Designing an antibody Fv against an archaeal Lrp-family transcriptional regulator

Target sequence: MSVGFVLINVTPGKERDVFDLLLKEPDIPEIYPLFGEYDLIAKVMVKDFDQLSDIVFNRIRKINGVTDTKTLTGGKF

Starting Fv: VH: QVQLVQSGAEVKKPGASVKVSCKASGYTDDGYRIHWVRQAPGQGLEWMGYIGSNNGVTKYNEKFKGKATMTSDTSASTAYMELSSLRSDDTAVYYCARDERGLLGLDYWGQGTTVTVSS VL: DIVMTQSPSTLSASVGDRVTITCKASQSVSYLLAWYQQKPGKAPKLLISDASNLQSGVPSRFSGSGSGTEFTLTISSLQPDDFATYFCQQEYFQVGTFGQGTKLEIK

Predicted starting complex, target first:
């Protein structure tokens, strides 16, 4: 199981549209709007890093209105 | 094409439990959710919850927390829903259904499993 | 808890009629609303997703509209095959709440 927290910036005015599209992603169980440097944060939960990378590049970054992303992978103590 | 095939009808006594299966065929490795929907005789559709195919994350309708347990076996492409402590008002048809990736509507439905609870 | 309320609960109509079914949400669900048709003894069939997006194989006489809290399903010219029960469902809150249903009966 791979967990990534993806911080997402969007074109002003596209926040609701991008949020609504990400709700349609079964591999994104949690998504929240933010104030500050980023507009949204998505919790991506998938089988491995290859799937996480596929979600970020092909399912998030390709959405019309997404301007940049930062992926924080889960650590273990 | 995607097909969802559910286990056969069940007749149970009050206090027993039942486990309904939902086997998917024609799948890709893409993520999806399997939803469970109840329909009592002559009544409407009642959403019970879902389970995610790639992450096992469950969401339950509050009404069914503690009553229903949703699990999956990804190697068998099969989802399960178990009802515990059955009562006569649990008599219903139980459907599994799938939302397609990128579509929130439930576009594939199982045939339904009739569970009858009677003494 | 979000409540989805359909009206009317029962609708009697004749072949050729235009019918409208309304679904109201207790809170905004954006455009994330689906409509289903169900015939006795059968599983529901998805007609419309995203409030207005007609599914493949569904006749063009079906249409959906609305956003936020109010949605409608319209059948422009009722056919014999359209007598069934219709349900709306929201998925915006990741809780798939259904409306109570609208039974469409032959007059």
């Amino acid at each position: 199981m791979s967990v990534g927290f993806v911080l997402i910036n969007v074109t002003p005015g596209k926040e609701r549209d991008v949020f609504d599209l990400l709700l349609k992603e079964p591999d994104i169980p949690e998504i929240y709007p933010l104030f500050g440097e980023y507009d949204l944060i998505a919790k991506v939960m998938v089988k491995d890093f290859d799937q996480l990378s596929d979600i970020v590049f092909n399912r998030i970054r390709k959405i019309n209105g997404v301007t940049d992303t930062k992926t924080l992978t889960g650590g273990k103590f | 094409q995607v097909q969802l095939v559910q286990s056969g009808a069940e007749v149970k006594k009050p206090g027993a439990s039942v486990k309904v299966s939902c086997k998917a065929s024609g799948y890709t490795d893409d993520g999806y959710r399997i939803h469970w929907v109840r329909q009592a005789p002559g009544q409407g559709l009642e959403w019970m919850g879902y389970i995610g195919s790639n992450n096992g994350v469950t969401k339950y309708n509050e009404k069914f927390k503690g009553k229903a347990t949703m699990t999956s076996d990804t190697s068998a492409s099969t989802a399960y829903m178990e009802l515990s402590s059955l009562r006569s008002d649990d008599t219903a048809v139980y459907y599994c259904a799938r939302d397609e990736r990128g579509l929130l509507g439930l576009d594939y439905w199982g045939q339904g499993t009739t569970v009858t609870v009677s003494s | 808890d979000i409540v989805m309320t359909q009206s009317p609960s029962t609708l009697s109509a004749s072949v050729g009629d235009r019918v409208t079914i309304t679904c109201k949400a207790s809170q905004s669900v954006s455009y994330l609303l689906a409509w289903y048709q169900q015939k006795p003894g059968k599983a529901p069939k998805l007609l419309i997703s995203d409030a207005s997006n007609l599914q493949s194989g569904v006749p063009s006489r079906f249409s959906g509209s609305g956003s936020g809290t109010e949605f409608t399903l319209t059948i422009s010219s009722l056919q014999p095959d359209d007598f069934a029960t219709y349900f709306c469902q929201q998925e915006y809150f990741q809780v798939g709440t259904f409306g109570q249903g609208t039974k469409l009966e032959i007059k």

The site on this DNA-binding regulator centres on a helix bearing Asp20, Leu23 and Lys24 and the following loop, Glu25 to Pro29, with Met45 and Arg59 nearby. VL meets the helix, while VH covers the helix end and the loop. Numbering is sequential along each chain. All contacts and outcomes here are computed from predicted structures of the interface, not measured.

Design 1. What does VH R101T/G102Y/L104W do in CDR-H3?

Prediction: It greatly underperforms the starting Fv in silico. Originally, VH Arg101 forms a salt bridge with target Glu25, while VH Gly102 and Leu104 hold target Lys24 by a backbone hydrogen bond and packing, respectively. The variant cannot be placed reliably, and no single edit can be blamed.

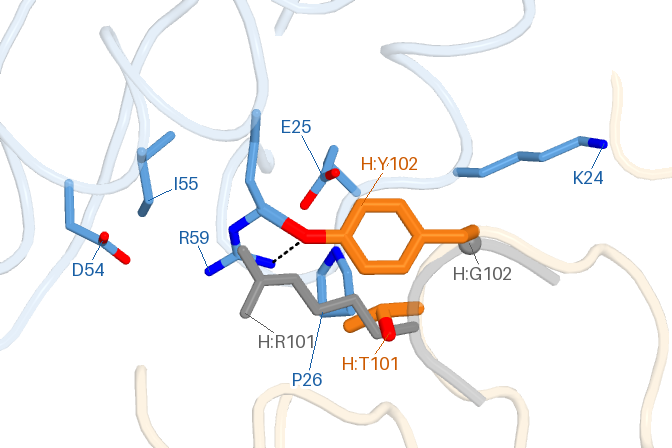
VH R101T/G102Y near target Lys24, Glu25, Pro26 and Arg59, with old side chains gray, new ones orange and target residues blue. Dashes in these pictures mark polar contacts in a single prediction; the description keeps to bonds found in a majority of the models.

Design 2. How does VH G31S/G52S, in CDR-H1 and CDR-H2, compare?

Prediction: Predicted binding is essentially unchanged. VH Ser31 hydrogen-bonds to target Asp27, VH Ser52 grazes target Pro26, and VH Arg33 and Asn54 gain hydrogen bonds. These additions bring no clear benefit, so the starting Fv remains the current lead.

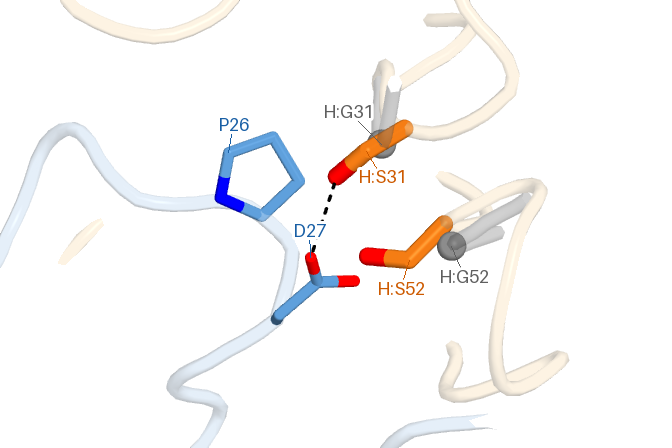
VH G31S/G52S beside target Pro26 and Asp27.

Design 3. What about VH G31S/L104M?

Prediction: This pair is predicted to bind better and becomes the current lead. The VH Ser31 hydroxyl again bonds to target Asp27, which glycine only brushed. VH Met104 lies against target Lys24 as leucine did, VL Leu32 gains packing with target Leu23, and VH Arg33 bonds to the target Glu25 backbone. Neither edit is tested alone, so the credit cannot be divided.

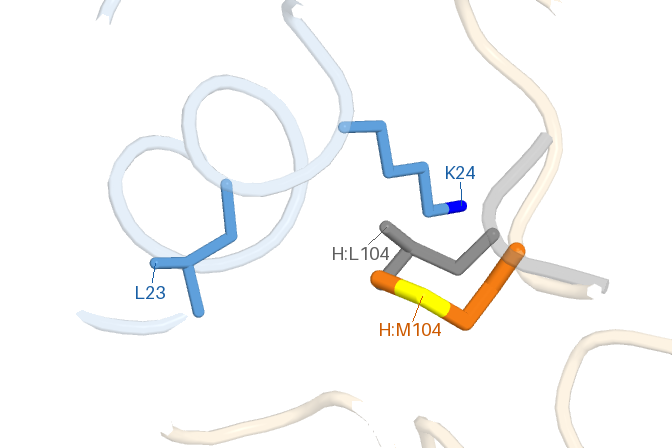
VH L104M beside target Leu23 and Lys24.

Design 4. Does VH L103F, in CDR-H3, make a difference?

Prediction: It outperforms the current lead in silico and is kept. Like leucine, phenylalanine only skims target Lys24. Elsewhere, VH Asn54 gains a hydrogen bond to target Gln51, while VH Arg101 loses its salt bridge to target Glu25. The contacts do not clearly explain the gain.

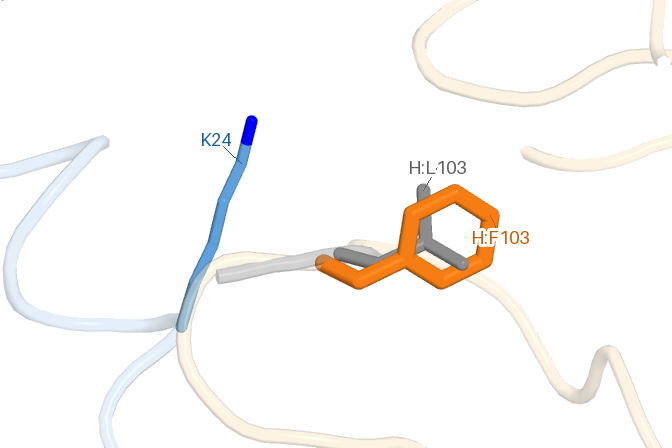
VH L103F beside target Lys24.

Design 5. What follows from VH V57I in CDR-H2?

Prediction: Predicted binding is reduced, and valine stays. Both side chains rest on target Pro29 and Met45. Hydrogen bonds appear elsewhere, but VL Tyr92 loses its packing with target Phe19. The extra bulk may shift how the Fv sits on this hydrophobic patch.

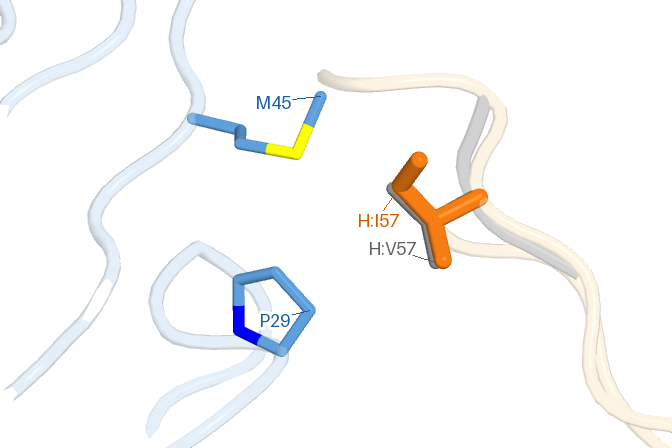
VH V57I beside target Pro29 and Met45.

Design 6. How does VL V29I, in CDR-L1, fare?

Prediction: It performs about like the current lead in silico and is not adopted. Neither residue keeps contact with the target, and new hydrogen bonds from VH Arg33 and VL Tyr92 bring no evident advantage.

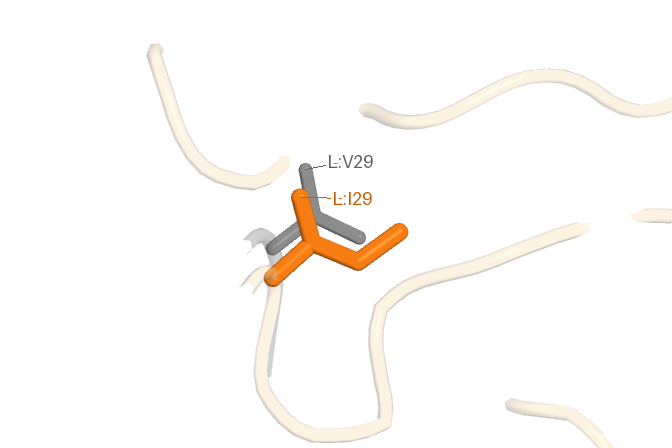
VL V29I, with no target residue close enough to draw.

Design 7. What happens with VH S31K?

Prediction: The Fv is far less likely to bind, by the model, so serine stays. The edit removes the hydroxyl that bonds to target Asp27, and no dependable complex emerges. Lysine could in principle pair with aspartate, but it may be too long for this spot.

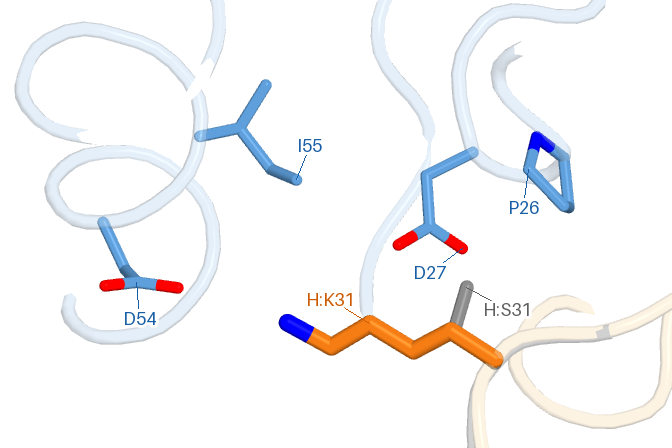
VH S31K near target Pro26, Asp27, Asp54 and Ile55.

Design 8. What is the effect of VL Y92R in CDR-L3?

Prediction: It is predicted to bind worse and is dropped. Tyrosine lies against target Phe19 and Leu23. Arginine trades this for a salt bridge to target Asp20, close to the like-charged target Arg16, and VL Leu32 also loses its hold on target Leu23. The new ion pair apparently cannot offset the repulsion and lost packing.

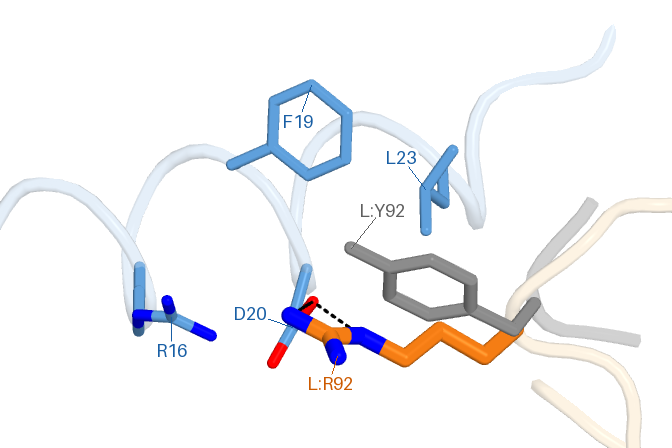
VL Y92R among target Arg16, Phe19, Asp20 and Leu23.

Design 9. How does the Fv respond to VH G102R?

Prediction: Predicted binding is sharply reduced, and glycine stays. Glycine bonds backbone to backbone with target Lys24, whereas arginine hardly contacts that residue. Such a close approach probably leaves little room for a side chain.

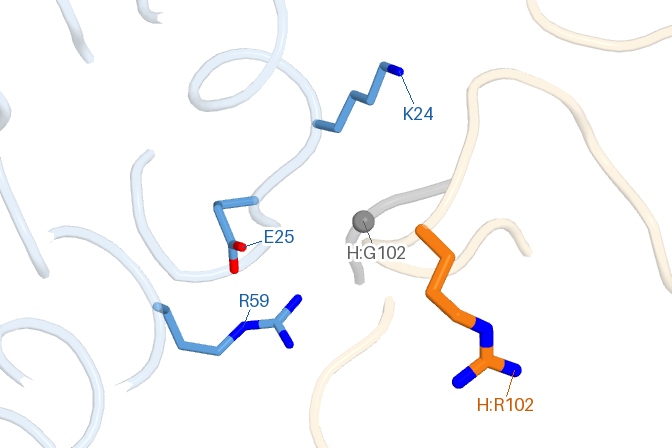
VH G102R near target Lys24, Glu25 and Arg59.

Design 10. What comes of VH S53P/D107P with VL G96A?

Prediction: The combination outperforms the current lead in silico and replaces it. None of these positions steadily contacts the target, before or after. Elsewhere, VH Lys59 bonds to the target Pro29 backbone, VL Tyr92 bonds to target Arg16, and VL Leu32 meets target Lys24, although VH Arg33 and Asn54 lose bonds to target Glu25 and Asp27. Proline and alanine restrict backbone motion and may favorably reshape the loops, but their separate roles are unknown.

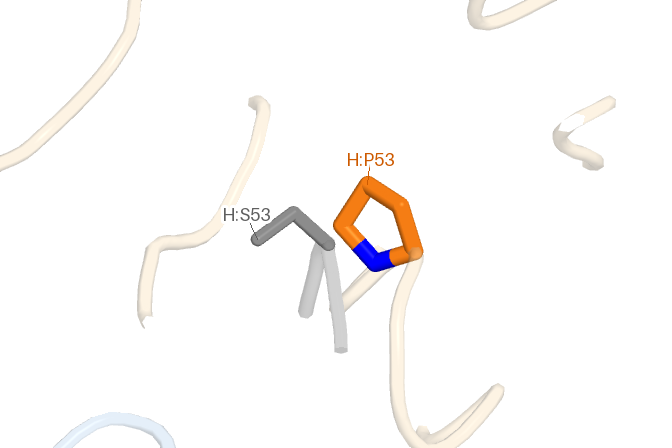
VH S53P, with no target residue near enough to show.

Design 11. Where does VH N54Y/R101Y with VL Q94R land?

Prediction: It is predicted to bind much worse and is discarded. In the current lead, VH Asn54 touches target Lys47, VH Arg101 pairs with target Asp27, and VL Gln94 bonds to the backbone of target Leu23 and Ile28. The variant has no trustworthy placement, and which replacement matters most is unresolved.

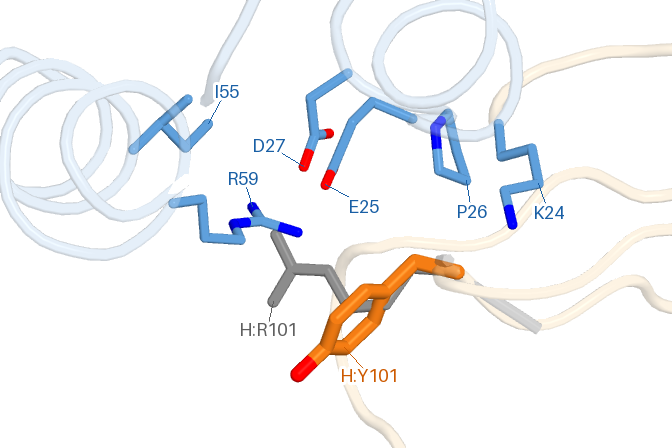
VH R101Y near target Glu25, Pro26, Asp27 and Arg59.

Design 12. What does VH D30N/K59V change?

Prediction: By the model, binding becomes much less likely, and neither edit is kept. VH Asp30 only brushes target Gln51, whereas VH Lys59 donates a hydrogen bond to the target Pro29 backbone, which a valine side chain cannot do. That loss is a plausible cause, but the edits are not separated and the variant's pose is uncertain.

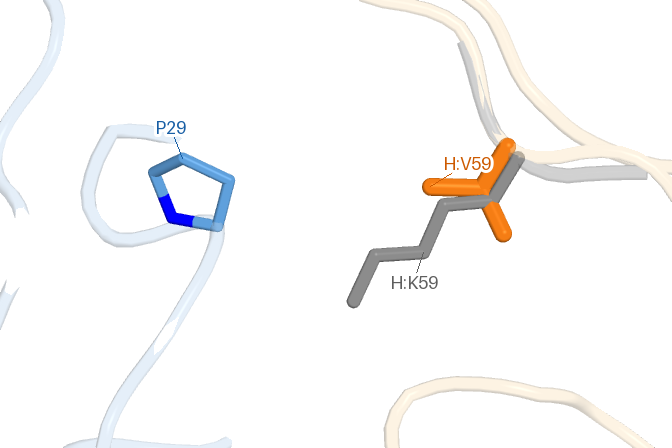
VH K59V beside target Pro29, with the variant laid onto the earlier design's pose.

Design 13. How does VH G52S do on its own?

Prediction: Predicted binding is improved, and the edit joins the current lead. Serine makes only a glancing contact with target Pro26, where glycine had no steady one. However, VH Arg33 gains bonds to the backbone of target Leu23 and Glu25, and VH Asn54 regains target Asp27. Serine may help position these residues. The same edit brought no gain in design 2, so its value seems to depend on the surrounding sequence.

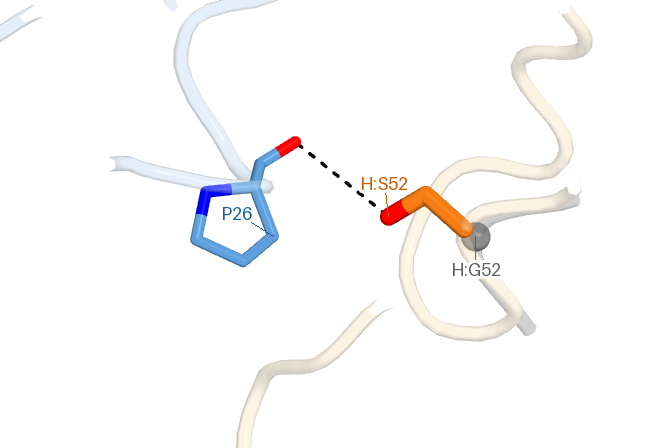
VH G52S beside target Pro26.

Design 14. What results from VH G102D/F103Q with VL S30K?

Prediction: It underperforms badly in silico and is set aside. The edits replace VH Gly102 and Phe103 beside target Lys24 and remove the VL Ser30 hydroxyl that bonds to target Asp20. No reliable complex is modelled. Design 9 suggests that losing the glycine could suffice, though the other edits may contribute.

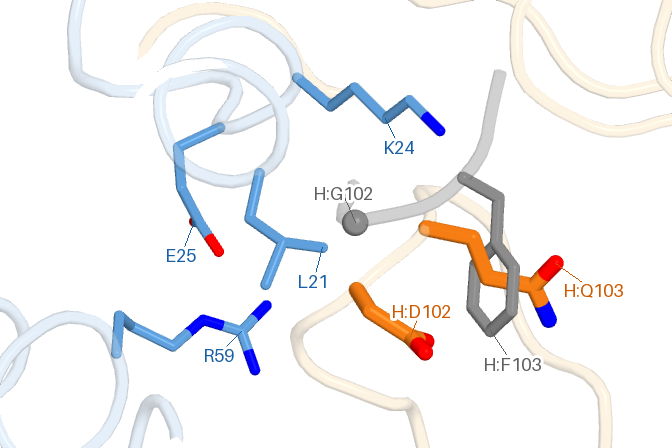
VH G102D/F103Q near target Leu21, Lys24, Glu25 and Arg59.

Design 15. How does VH V57M compare?

Prediction: It is less likely to bind, by the model, so valine remains. Methionine still covers target Pro29 and Met45, but VH Arg33 and Asn55 lose their bonds to the backbone of target Leu23 and Pro26, respectively. As with isoleucine, a larger side chain seems to disturb the fit elsewhere.

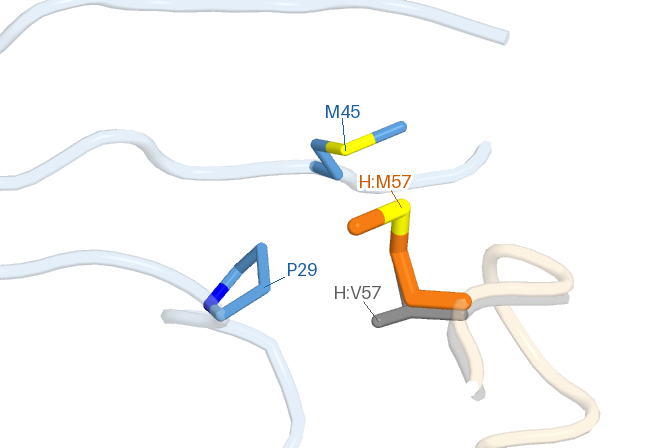
VH V57M beside target Pro29 and Met45.

Design 16. What does VH S31T do?

Prediction: Predicted binding is about the same, and serine is retained. Threonine preserves the hydrogen bond to target Asp27, while its packing moves from target Pro26 to Asp27. Either small hydroxyl side chain appears to fit.

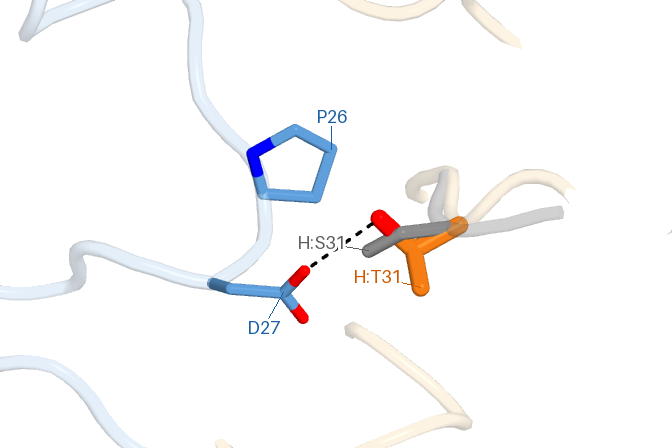
VH S31T beside target Pro26 and Asp27.

The best overall is design 13, which carries VH G31S/G52S/S53P/L103F/L104M/D107P and VL G96A and is predicted to bind far better than the starting Fv, with a confidently modelled interface.

Final Fv: VH: QVQLVQSGAEVKKPGASVKVSCKASGYTDDSYRIHWVRQAPGQGLEWMGYISPNNGVTKYNEKFKGKATMTSDTSASTAYMELSSLRSDDTAVYYCARDERGFMGLPYWGQGTTVTVSS VL: DIVMTQSPSTLSASVGDRVTITCKASQSVSYLLAWYQQKPGKAPKLLISDASNLQSGVPSRFSGSGSGTEFTLTISSLQPDDFATYFCQQEYFQVATFGQGTKLEIK

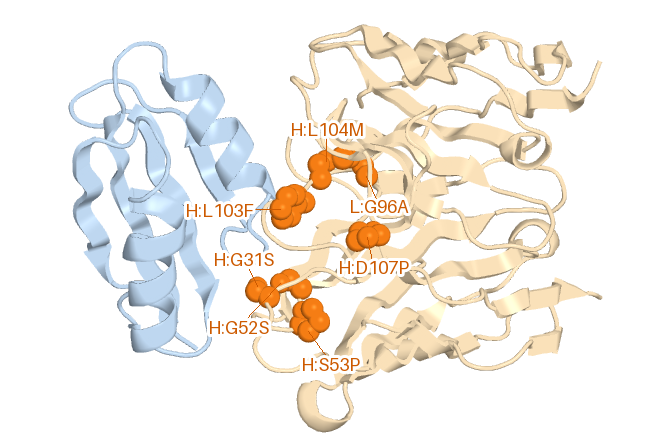
The whole final complex, with the target pale blue, the binder pale orange and side chains that differ from the start as orange spheres.

Along the target loop, the predictions favor hydrogen-bond donors: serine or threonine at VH 31 for target Asp27, supported by VH Asn54, with VH Arg33, Asn55 and Lys59 and VL Gln94 reaching the target backbone. VH Arg101 complements the acidic target Glu25 and Asp27. Over target Pro29 and Met45, valine at VH 57 is preferred to isoleucine or methionine.

On the helix, they favor glycine at VH 102 against the backbone of target Lys24, whose charge pairs with VL Asp50, and tyrosine at VL 92 over target Phe19 and Leu23. Residues with little direct contact also count, including VH Phe103, VH Ser52 in the later sequence, and VH Pro53 and Pro107 with VL Ala96 as a group. The predictions argue against adding a side chain at VH 102, placing lysine at VH 31, trading aromatic packing for charge at VL 92, or replacing several interface residues together with bulky or charged ones.